The target is a DNA-binding protein from Alphaproteobacteria, possibly a single domain of it. The site is a largely acidic helical surface, together with an adjoining loop and a short stretch of strand.

Target sequence: MCQIFAGQDPDRYESHTRRLRLNGQSTSIRLENSFWEIIDELAEKEGVSSPVFISTLHSEVLELRGEVPNFTSLLRCACLIHMDQSGAPSAKPVTAFGSERIHL

The binder is a nanobody, which starts as: EVQLVESGGGVVQPGGSLRLSCVASRIIVRGNAMAWYRQTPGNQRDWLATIFSSGRTTYADSVKGRFTVSRDNAKNTVYLQMNSLRPEDTALYYCRDKSYDYWGQGTLVTVSS

Structure prediction before any mutation:
Amino acid sequence: MCQIFAGQDPDRYESHTRRLRLNGQSTSIRLENSFWEIIDELAEKEGVSSPVFISTLHSEVLELRGEVPNFTSLLRCACLIHMDQSGAPSAKPVTAFGSERIHL
Amino acid sequence: EVQLVESGGGVVQPGGSLRLSCVASRIIVRGNAMAWYRQTPGNQRDWLATIFSSGRTTYADSVKGRFTVSRDNAKNTVYLQMNSLRPEDTALYYCRDKSYDYWGQGTLVTVSS
């Protein structure tokens, strides 16, 4: 059994629900604590609170695609994109990724 | 009702130290990004420091090395230890839960001779 996986703090994968107002709708989002921490970090990098970050992202998806199915899954995938960007191998500065909300 | 209540403000001399406390009720700080801000009259609130659920901390350049944010989950409390205080640190200090976007009422810190 790999201690890195099996021995991790259970709090990391415990889920919690946050209630948010997304484009005029009261919405509950349930995510694992590890993802909530990444979301809080992303919001801080954008200079906003987490509810503002999430609602802005929700509005951007709605504008781009006309609907927002599976928003919770989108949030998890956004966290994975962030982790990939954080692991960049080059010593050179990383330029803007192409999202209006993510800048160097 | 969720409440964040700051305390520990007061009058100190330059070079002195203070520890501010922020006690949360009806919300648990353990899983949240908690932050400290300050405000002088006529200005916007300035971000100072954040503590994330993991315990990782970030600081504004103006206070890095002088201020330390910490958390006691058993007491549902966030602290700001302020050292080497300067007259410029005179302000109303606010606690904020950035995960849910709640603010406290503020505690006044005055640094004067």
């Amino acid at each position: 059994m790999c201690q890195i996986f099996a021995g991790q703090d259970p709090d990391r994968y415990e889920s919690h629900t946050r209630r948010l107002r997304l484009n005029g709708q009261s919405t509950s989002i349930r995510l694992e604590n590890s993802f909530w921490e990444i979301i809080d970090e992303l919001a801080e990098k954008e200079g906003v609170s987490s509810p503002v970050f999430i609602s802005t992202l929700h509005s951007e998806v709605l504008e781009l695609r006309g609907e927002v199915p599976n928003f919770t899954s989108l949030l998890r995938c956004a966290c994975l994109i962030h982790m990939d960007q954080s692991g960049a191998p080059s010593a050179k500065p990383v330029t803007a990724f192409g999202s209006e909300r993510i800048h160097l | 009702e969720v409440q964040l209540v700051e305390s520990g403000g007061g009058v100190v001399q330059p070079g002195g130290s203070l520890r501010l406390s922020c006690v949360a009720s009806r919300i648990i700080v353990r899983g949240n990004a908690m932050a400290w801000y300050r405000q002088t009259p006529g200005n916007q609130r300035d971000w100072l420091a954040t503590i994330f659920s993991s315990g990782r901390t970030t600081y504004a350049d103006s206070v890095k090395g002088r201020f330390t944010v910490s958390r006691d989950n058993a007491k549902n409390t966030v602290y700001l230890q302020m050292n080497s205080l300067r007259p410029e640190d005179t302000a109303l200090y606010y606690c904020r839960d950035k995960s849910y976007d709640y603010w406290g009422q503020g505690t006044l810190v005055t640094v004067s001779s």

Every structure and binding effect described here comes from computation, not measurement. Residues are numbered sequentially along each chain, without an antibody numbering scheme.

In the starting model, the binder's CDR2 loop faces target Glu37, Asp40, Glu41 and Glu44, while CDR1 touches Asp40. CDR3 reaches target Arg18, Asp40, Glu44 and Ser49 through Pro51. Each mutant is made from, and compared with, the best design so far, called the template.

## Mutant 1: position 99

Would swapping serine 99 to lysine likely compromise the binder's hold? Yes, severely, by prediction. In CDR3, Ser99 hydrogen-bonds to target Asp40, whereas the lysine mutant has no reliable modelled placement. A long side chain may not fit here, even with a complementary charge.

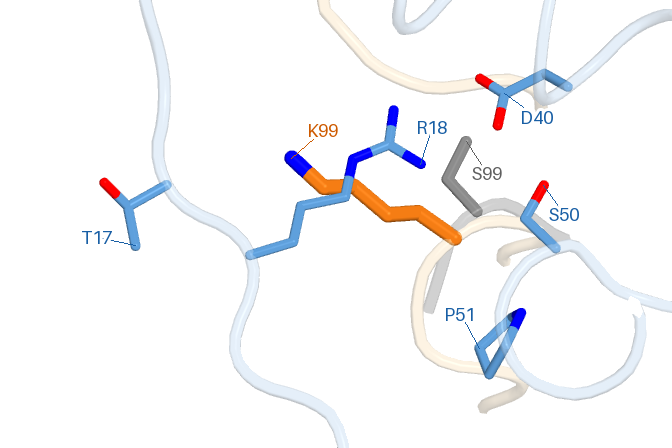
Serine 99 to lysine, overlaid on the earlier pose near target Arg18 and Asp40, with the old side chain gray, the new one orange and target residues blue. Here and below, any dashes link polar atoms that lie close in one sampled model; the text counts only contacts that most of the models share.

## Mutant 2: position 52

True or false: swapping phenylalanine 52 to leucine changes binding very little? False; predicted binding improves. The CDR2 ring lies against target Asp40, Glu41 and Glu44, and leucine keeps the Asp40 and Glu41 contacts. Binder Ser53 and Ser54 lose hydrogen bonds to target Glu37, so the contacts alone do not explain the gain. Leu52 joins the template.

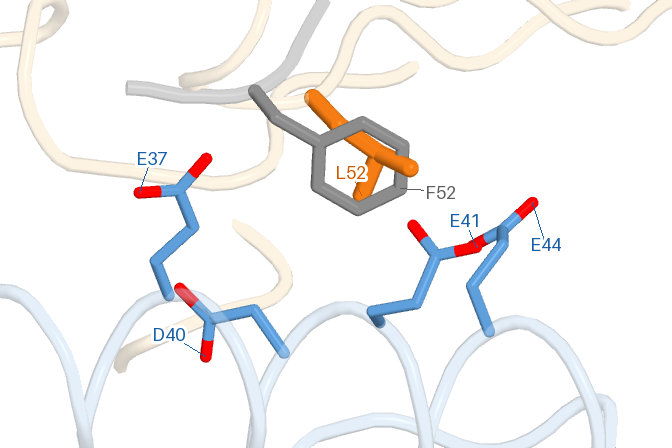
Phenylalanine 52 to leucine, with target Glu37, Asp40, Glu41 and Glu44.

## Mutant 3: position 58

Does swapping threonine 58 to arginine make this a weaker binder? Yes, a far weaker one is predicted. Thr58 in CDR2 hydrogen-bonds to target Glu44, and with arginine the binder cannot be placed with confidence. This template may be unable to accommodate the larger, charged side chain.

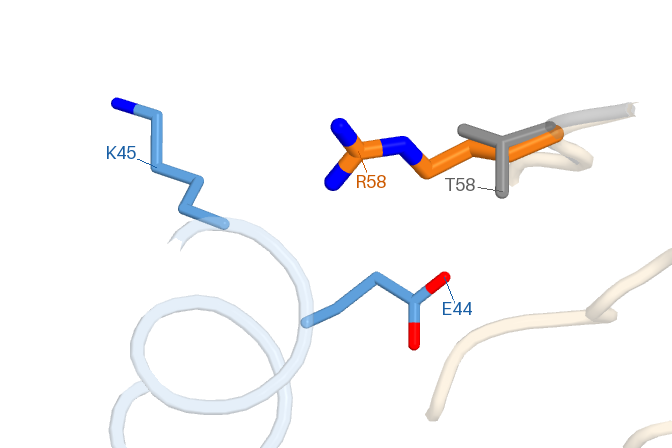
Threonine 58 to arginine, overlaid on the earlier pose near target Glu44 and Lys45.

## Mutant 4: position 98

What is the impact of swapping lysine 98 to isoleucine? Computed binding strength increases. This CDR3 position trades a salt bridge with target Glu44 for packing against it, keeping its Ser49 contact and its backbone hydrogen bond with Ser50.

Target Glu37 also gains packing from binder Leu52 and hydrogen bonds from Ser54. The branched, nonpolar side chain may seat the binder better, and Ile98 is carried forward.

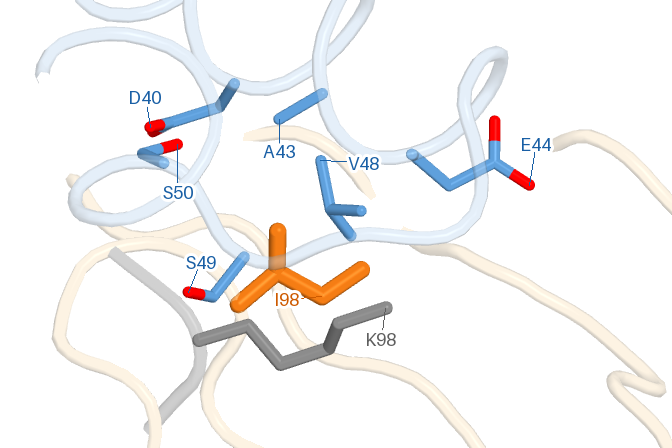
Lysine 98 to isoleucine, with target Glu44, Ser49 and Ser50.

## Mutant 5: position 100

Would swapping tyrosine 100 to histidine strengthen the binder's grip? No, the modelled grip weakens. Tyr100 in CDR3 rests against target Arg18, while histidine only grazes Arg18 and Pro51. Reduced packing may contribute, although that need not hold for every replacement.

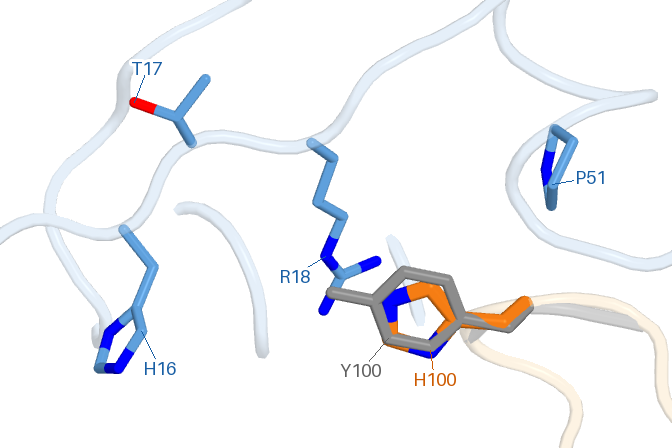
Tyrosine 100 to histidine, with target Arg18 and Pro51.

## Mutant 6: position 53

Is swapping serine 53 to lysine likely to make the binder stickier? No, it is predicted to be much less sticky. Ser53 in CDR2 scarcely meets target Glu37; lysine packs against it and forms a salt bridge with target Asp11. These seemingly helpful contacts leave the loss unexplained.

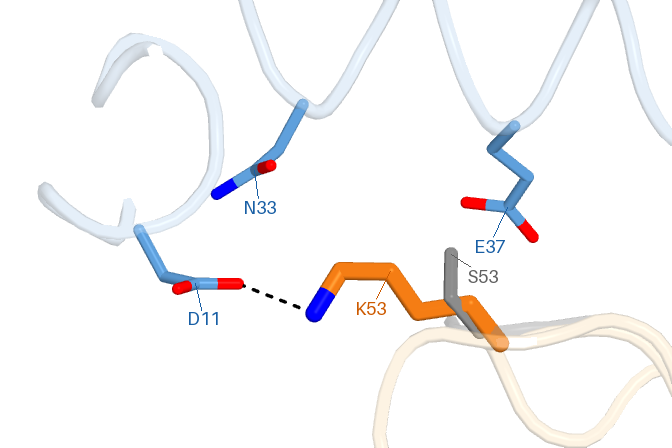
Serine 53 to lysine, with target Asp11, Asn33 and Glu37.

## Mutant 7: position 50

Would swapping threonine 50 to lysine likely loosen the binder's hold? Yes, the expected hold is far poorer. Thr50 in CDR2 sits against target Glu44, but lysine leaves no dependable model of the complex. Space may matter more than charge here.

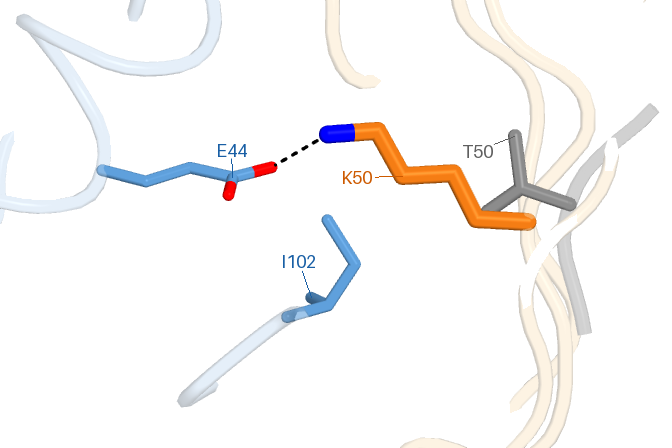
Threonine 50 to lysine, with target Glu44 and Ile102.

## Mutant 8: position 32

True or false: swapping asparagine 32 to glutamine makes little difference? False; computed binding deteriorates. Both amides only brush target Asp40 from CDR1, so the contacts do not show why the longer one fares worse.

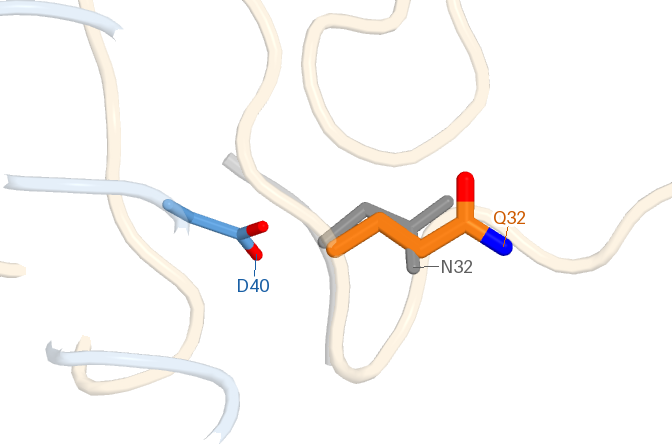
Asparagine 32 to glutamine, with target Asp40.

## Mutant 9: position 52

Might swapping leucine 52 to lysine give a weaker binder? Yes, much weaker in the prediction. Leu52 nestles against target Glu37 and Glu41, while the lysine mutant finds no convincing placement. The position seems to suit nonpolar packing despite its acidic neighbours.

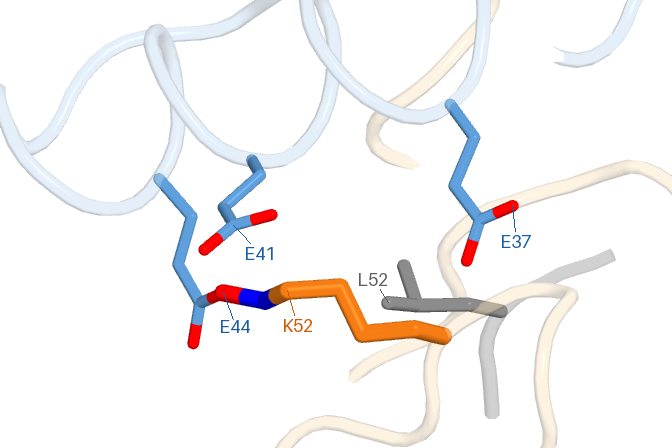
Leucine 52 to lysine, with target Glu37, Glu41 and Glu44.

## Mutant 10: position 52

How does swapping leucine 52 to arginine affect binding strength? Predicted strength falls sharply. Leucine's packing against target Glu37 and Glu41 gives way to an uncertain pose. Taken with phenylalanine and lysine, this suggests a preference for a medium-sized hydrophobic side chain.

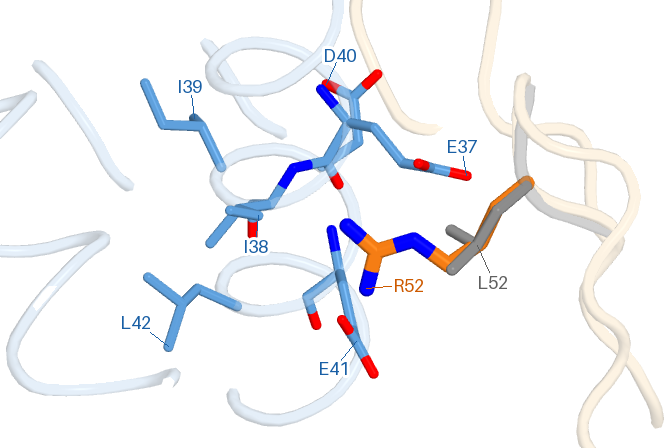
Leucine 52 to arginine, overlaid on the earlier pose near target Glu37, Asp40 and Glu41.

## Mutant 11: position 58

Would swapping threonine 58 to arginine strengthen the present template's grip? Yes, it strengthens predicted binding. Thr58 now hardly reaches target Glu44, whereas arginine forms a salt bridge with it and packs against Glu41 and Lys45, despite the latter's like charge. Binder Ser53 regains its hydrogen bond to target Glu37.

This design differs from mutant 3 only in having Ile98, so the swap depends on its background. Perhaps binder Lys98 competes with the arginine for target Glu44. Arg58 enters the template.

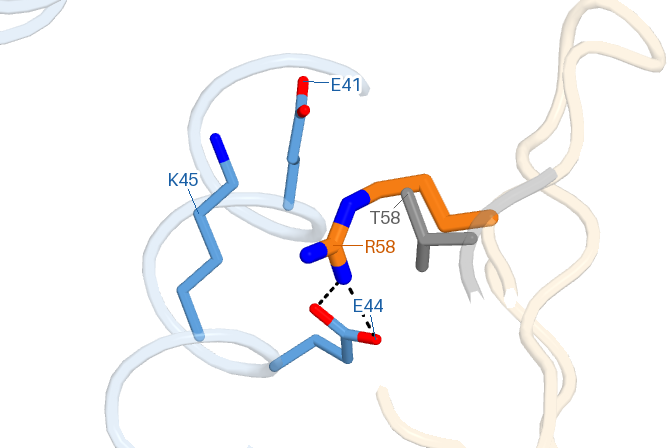
Threonine 58 to arginine, with target Glu41, Glu44 and Lys45.

## Mutant 12: position 31

Is swapping glycine 31 to leucine likely to give a stickier binder? No, a less sticky one is expected. Gly31 in CDR1 skims target Arg18 and Asp40, while leucine leans on His16. Binder Arg30 gains a salt bridge with target Asp11, but binder Asp101 loses its packing against target Pro51, which may outweigh the additions.

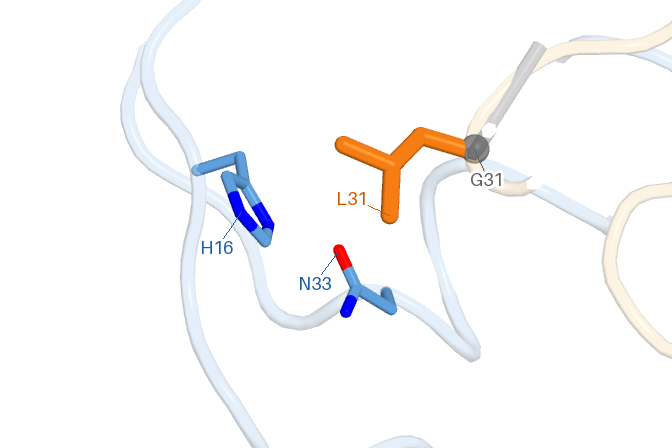
Glycine 31 to leucine, with target His16 and Asn33.

## Mutant 13: position 28

Would swapping isoleucine 28 to aspartate likely compromise the hold? Unlikely; the predicted hold stays about the same. Neither residue makes lasting contact with the target from this CDR1 position, which probably explains the tolerance. The template keeps Ile28.

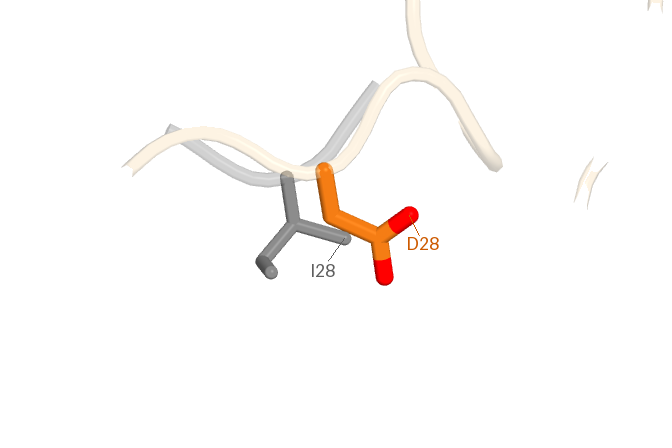
Isoleucine 28 to aspartate, with no target residue close enough to draw.

## Mutant 14: position 31

True or false: swapping glycine 31 to lysine changes binding very little? True, as modelled. Glycine's faint contacts with target Arg18 and Asp40 become a faint contact with Arg18 alone. The bridge from binder Arg30 to target Asp11 appears again, without evident benefit. Unlike leucine, lysine spares the packing on target Pro51, which may explain the milder result. Gly31 stays.

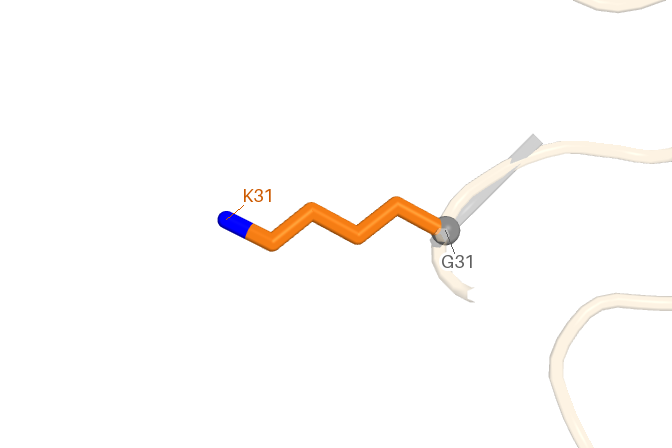
Glycine 31 to lysine, with no target residue near enough to show.

## Mutant 15: position 54

Does swapping serine 54 to glycine make the binder weaker? Yes, it is computed to be weaker. Ser54 in CDR2 hydrogen-bonds to target Glu37 through backbone and side chain, and glycine keeps only the backbone bond. Binder Ser53 also loses its bond to Glu37, suggesting that Ser54 helps steady the loop.

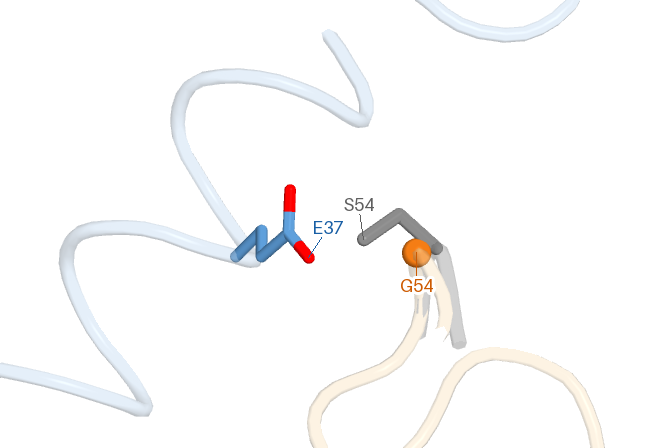
Serine 54 to glycine, with target Glu37.

## Mutant 16: position 33

What does swapping alanine 33 to arginine do to binding strength? Predicted strength drops steeply. Ala33 in CDR1 tucks against target Asp40, and the arginine mutant yields no trustworthy pose. A space suited to a methyl group probably cannot hold arginine.

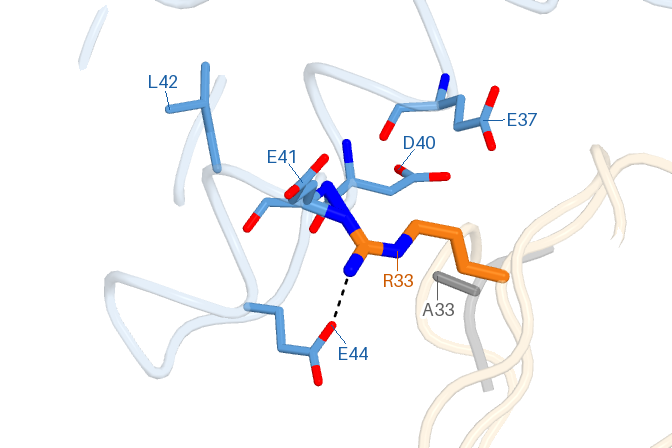
Alanine 33 to arginine, with target Glu37, Asp40, Glu41 and Glu44.

## Mutant 17: position 100

Would swapping tyrosine 100 to glutamate tighten the grip? No, modelled binding stays roughly where it is. Packing against target Arg18 disappears, and glutamate only just reaches Pro51. The ring is therefore dispensable here, and lost packing cannot fully explain the histidine result. Longer-range attraction to Arg18 might compensate in glutamate's case. The template retains Tyr100.

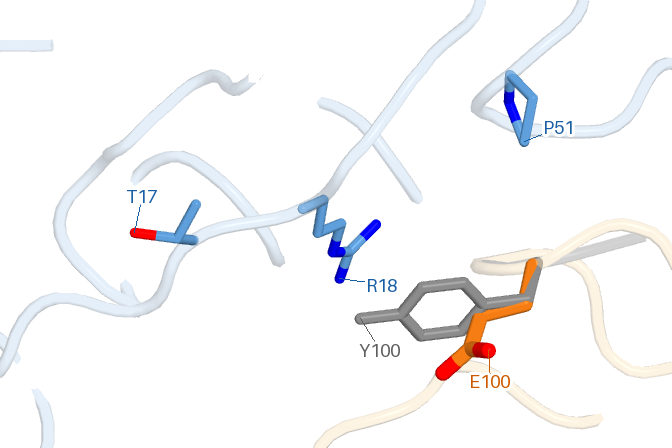
Tyrosine 100 to glutamate, with target Thr17, Arg18 and Pro51.

## Mutant 18: position 99

Is swapping serine 99 to tyrosine likely to make the binder stickier? No, far less sticky by prediction. Tyrosine replaces the hydrogen bond to target Asp40 with packing against Arg18, Ser50 and Pro51 and a hydrogen bond to the Arg19 backbone.

The binder shifts: its Gly31 gains a backbone hydrogen bond to target Arg18, but its Ser53 loses the bond to Glu37 and its Arg56 the salt bridge with Glu41. As with lysine, bulk here seems to unsettle the interface.

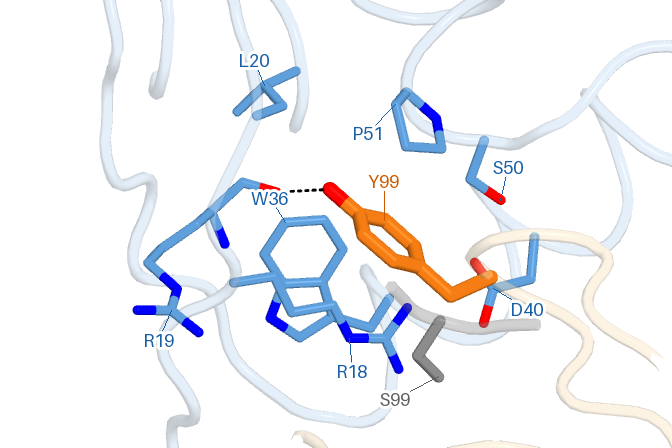
Serine 99 to tyrosine, with target Arg18, Arg19, Asp40, Ser50 and Pro51.

## Mutant 19: position 58

Would swapping arginine 58 to glycine likely compromise the binder's hold? Yes, the predicted loss is large. The salt bridge with target Glu44 and the packing against Glu41 and Lys45 vanish, leaving glancing contact with Val94 and Phe97.

In the shifted pose, binder Trp47 meets target Phe97, but binder Ser53 and Arg56 lose their bonds to target Glu37, and binder Arg96 leaves target Ser49. Arg58 appears to help orient this template.

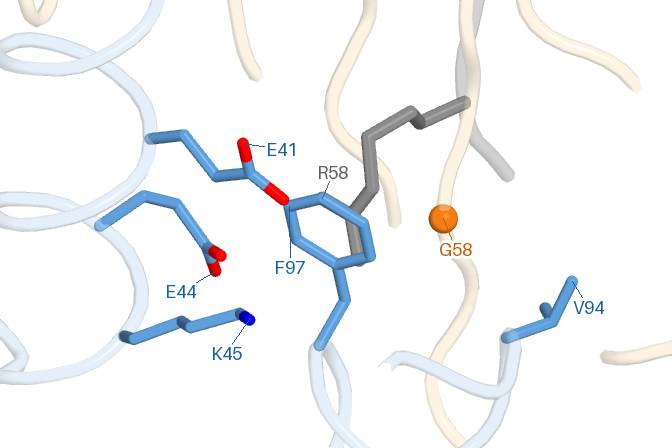
Arginine 58 to glycine, with target Glu41, Glu44, Lys45, Val94 and Phe97.

## What this target wants

The best design is mutant 11, which combines phenylalanine 52 to leucine, lysine 98 to isoleucine and threonine 58 to arginine. It is predicted to bind far better than the starting nanobody, and its interface is modelled with confidence.

Final sequence: EVQLVESGGGVVQPGGSLRLSCVASRIIVRGNAMAWYRQTPGNQRDWLATILSSGRTRYADSVKGRFTVSRDNAKNTVYLQMNSLRPEDTALYYCRDISYDYWGQGTLVTVSS

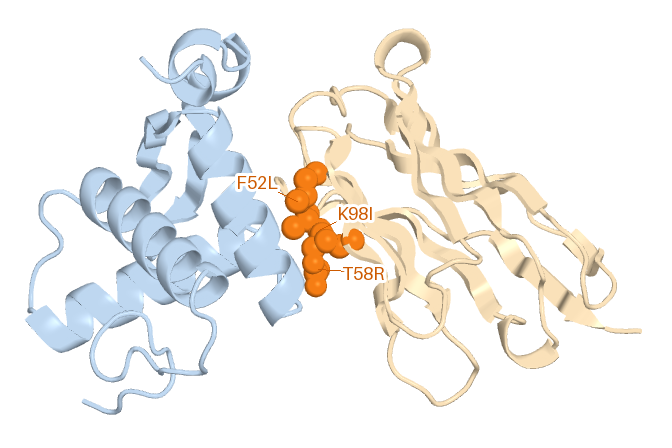
The final complex, with the target pale blue, the binder pale orange and side chains that differ from the start as orange spheres.

The predictions favor medium-sized nonpolar side chains against the acidic helix: binder Leu52 on target Glu37 and Glu41, and binder Ile98 on Glu44 and the adjoining Ser49. They favor small residues at close contacts, with binder Ala33 and Ser99 at target Asp40, Thr50 at Glu44, and Ser53 and Ser54 at Glu37. All but the alanine offer a hydroxyl for hydrogen bonding.

Positive charge is favored selectively. Binder Arg58 pairs with target Glu44, but helps only once Ile98 replaces lysine. Binder Arg56 bridges to target Glu37 and Glu41, framework Trp47 meets Glu44, and binder Arg96 and Asp101 contact Ser49, though no swap tests these positions.

The predictions argue against lysine or arginine simply because the target is acidic: those tried at binder positions 33, 50, 52, 53 and 99 all fare much worse. They also disfavor bulk at 99 and glycine at 54 or 58, while the swaps at 28, 31, 32 and 100 bring no gain. Overall, they favor a close fit first, with charge added where the neighbouring residues allow it.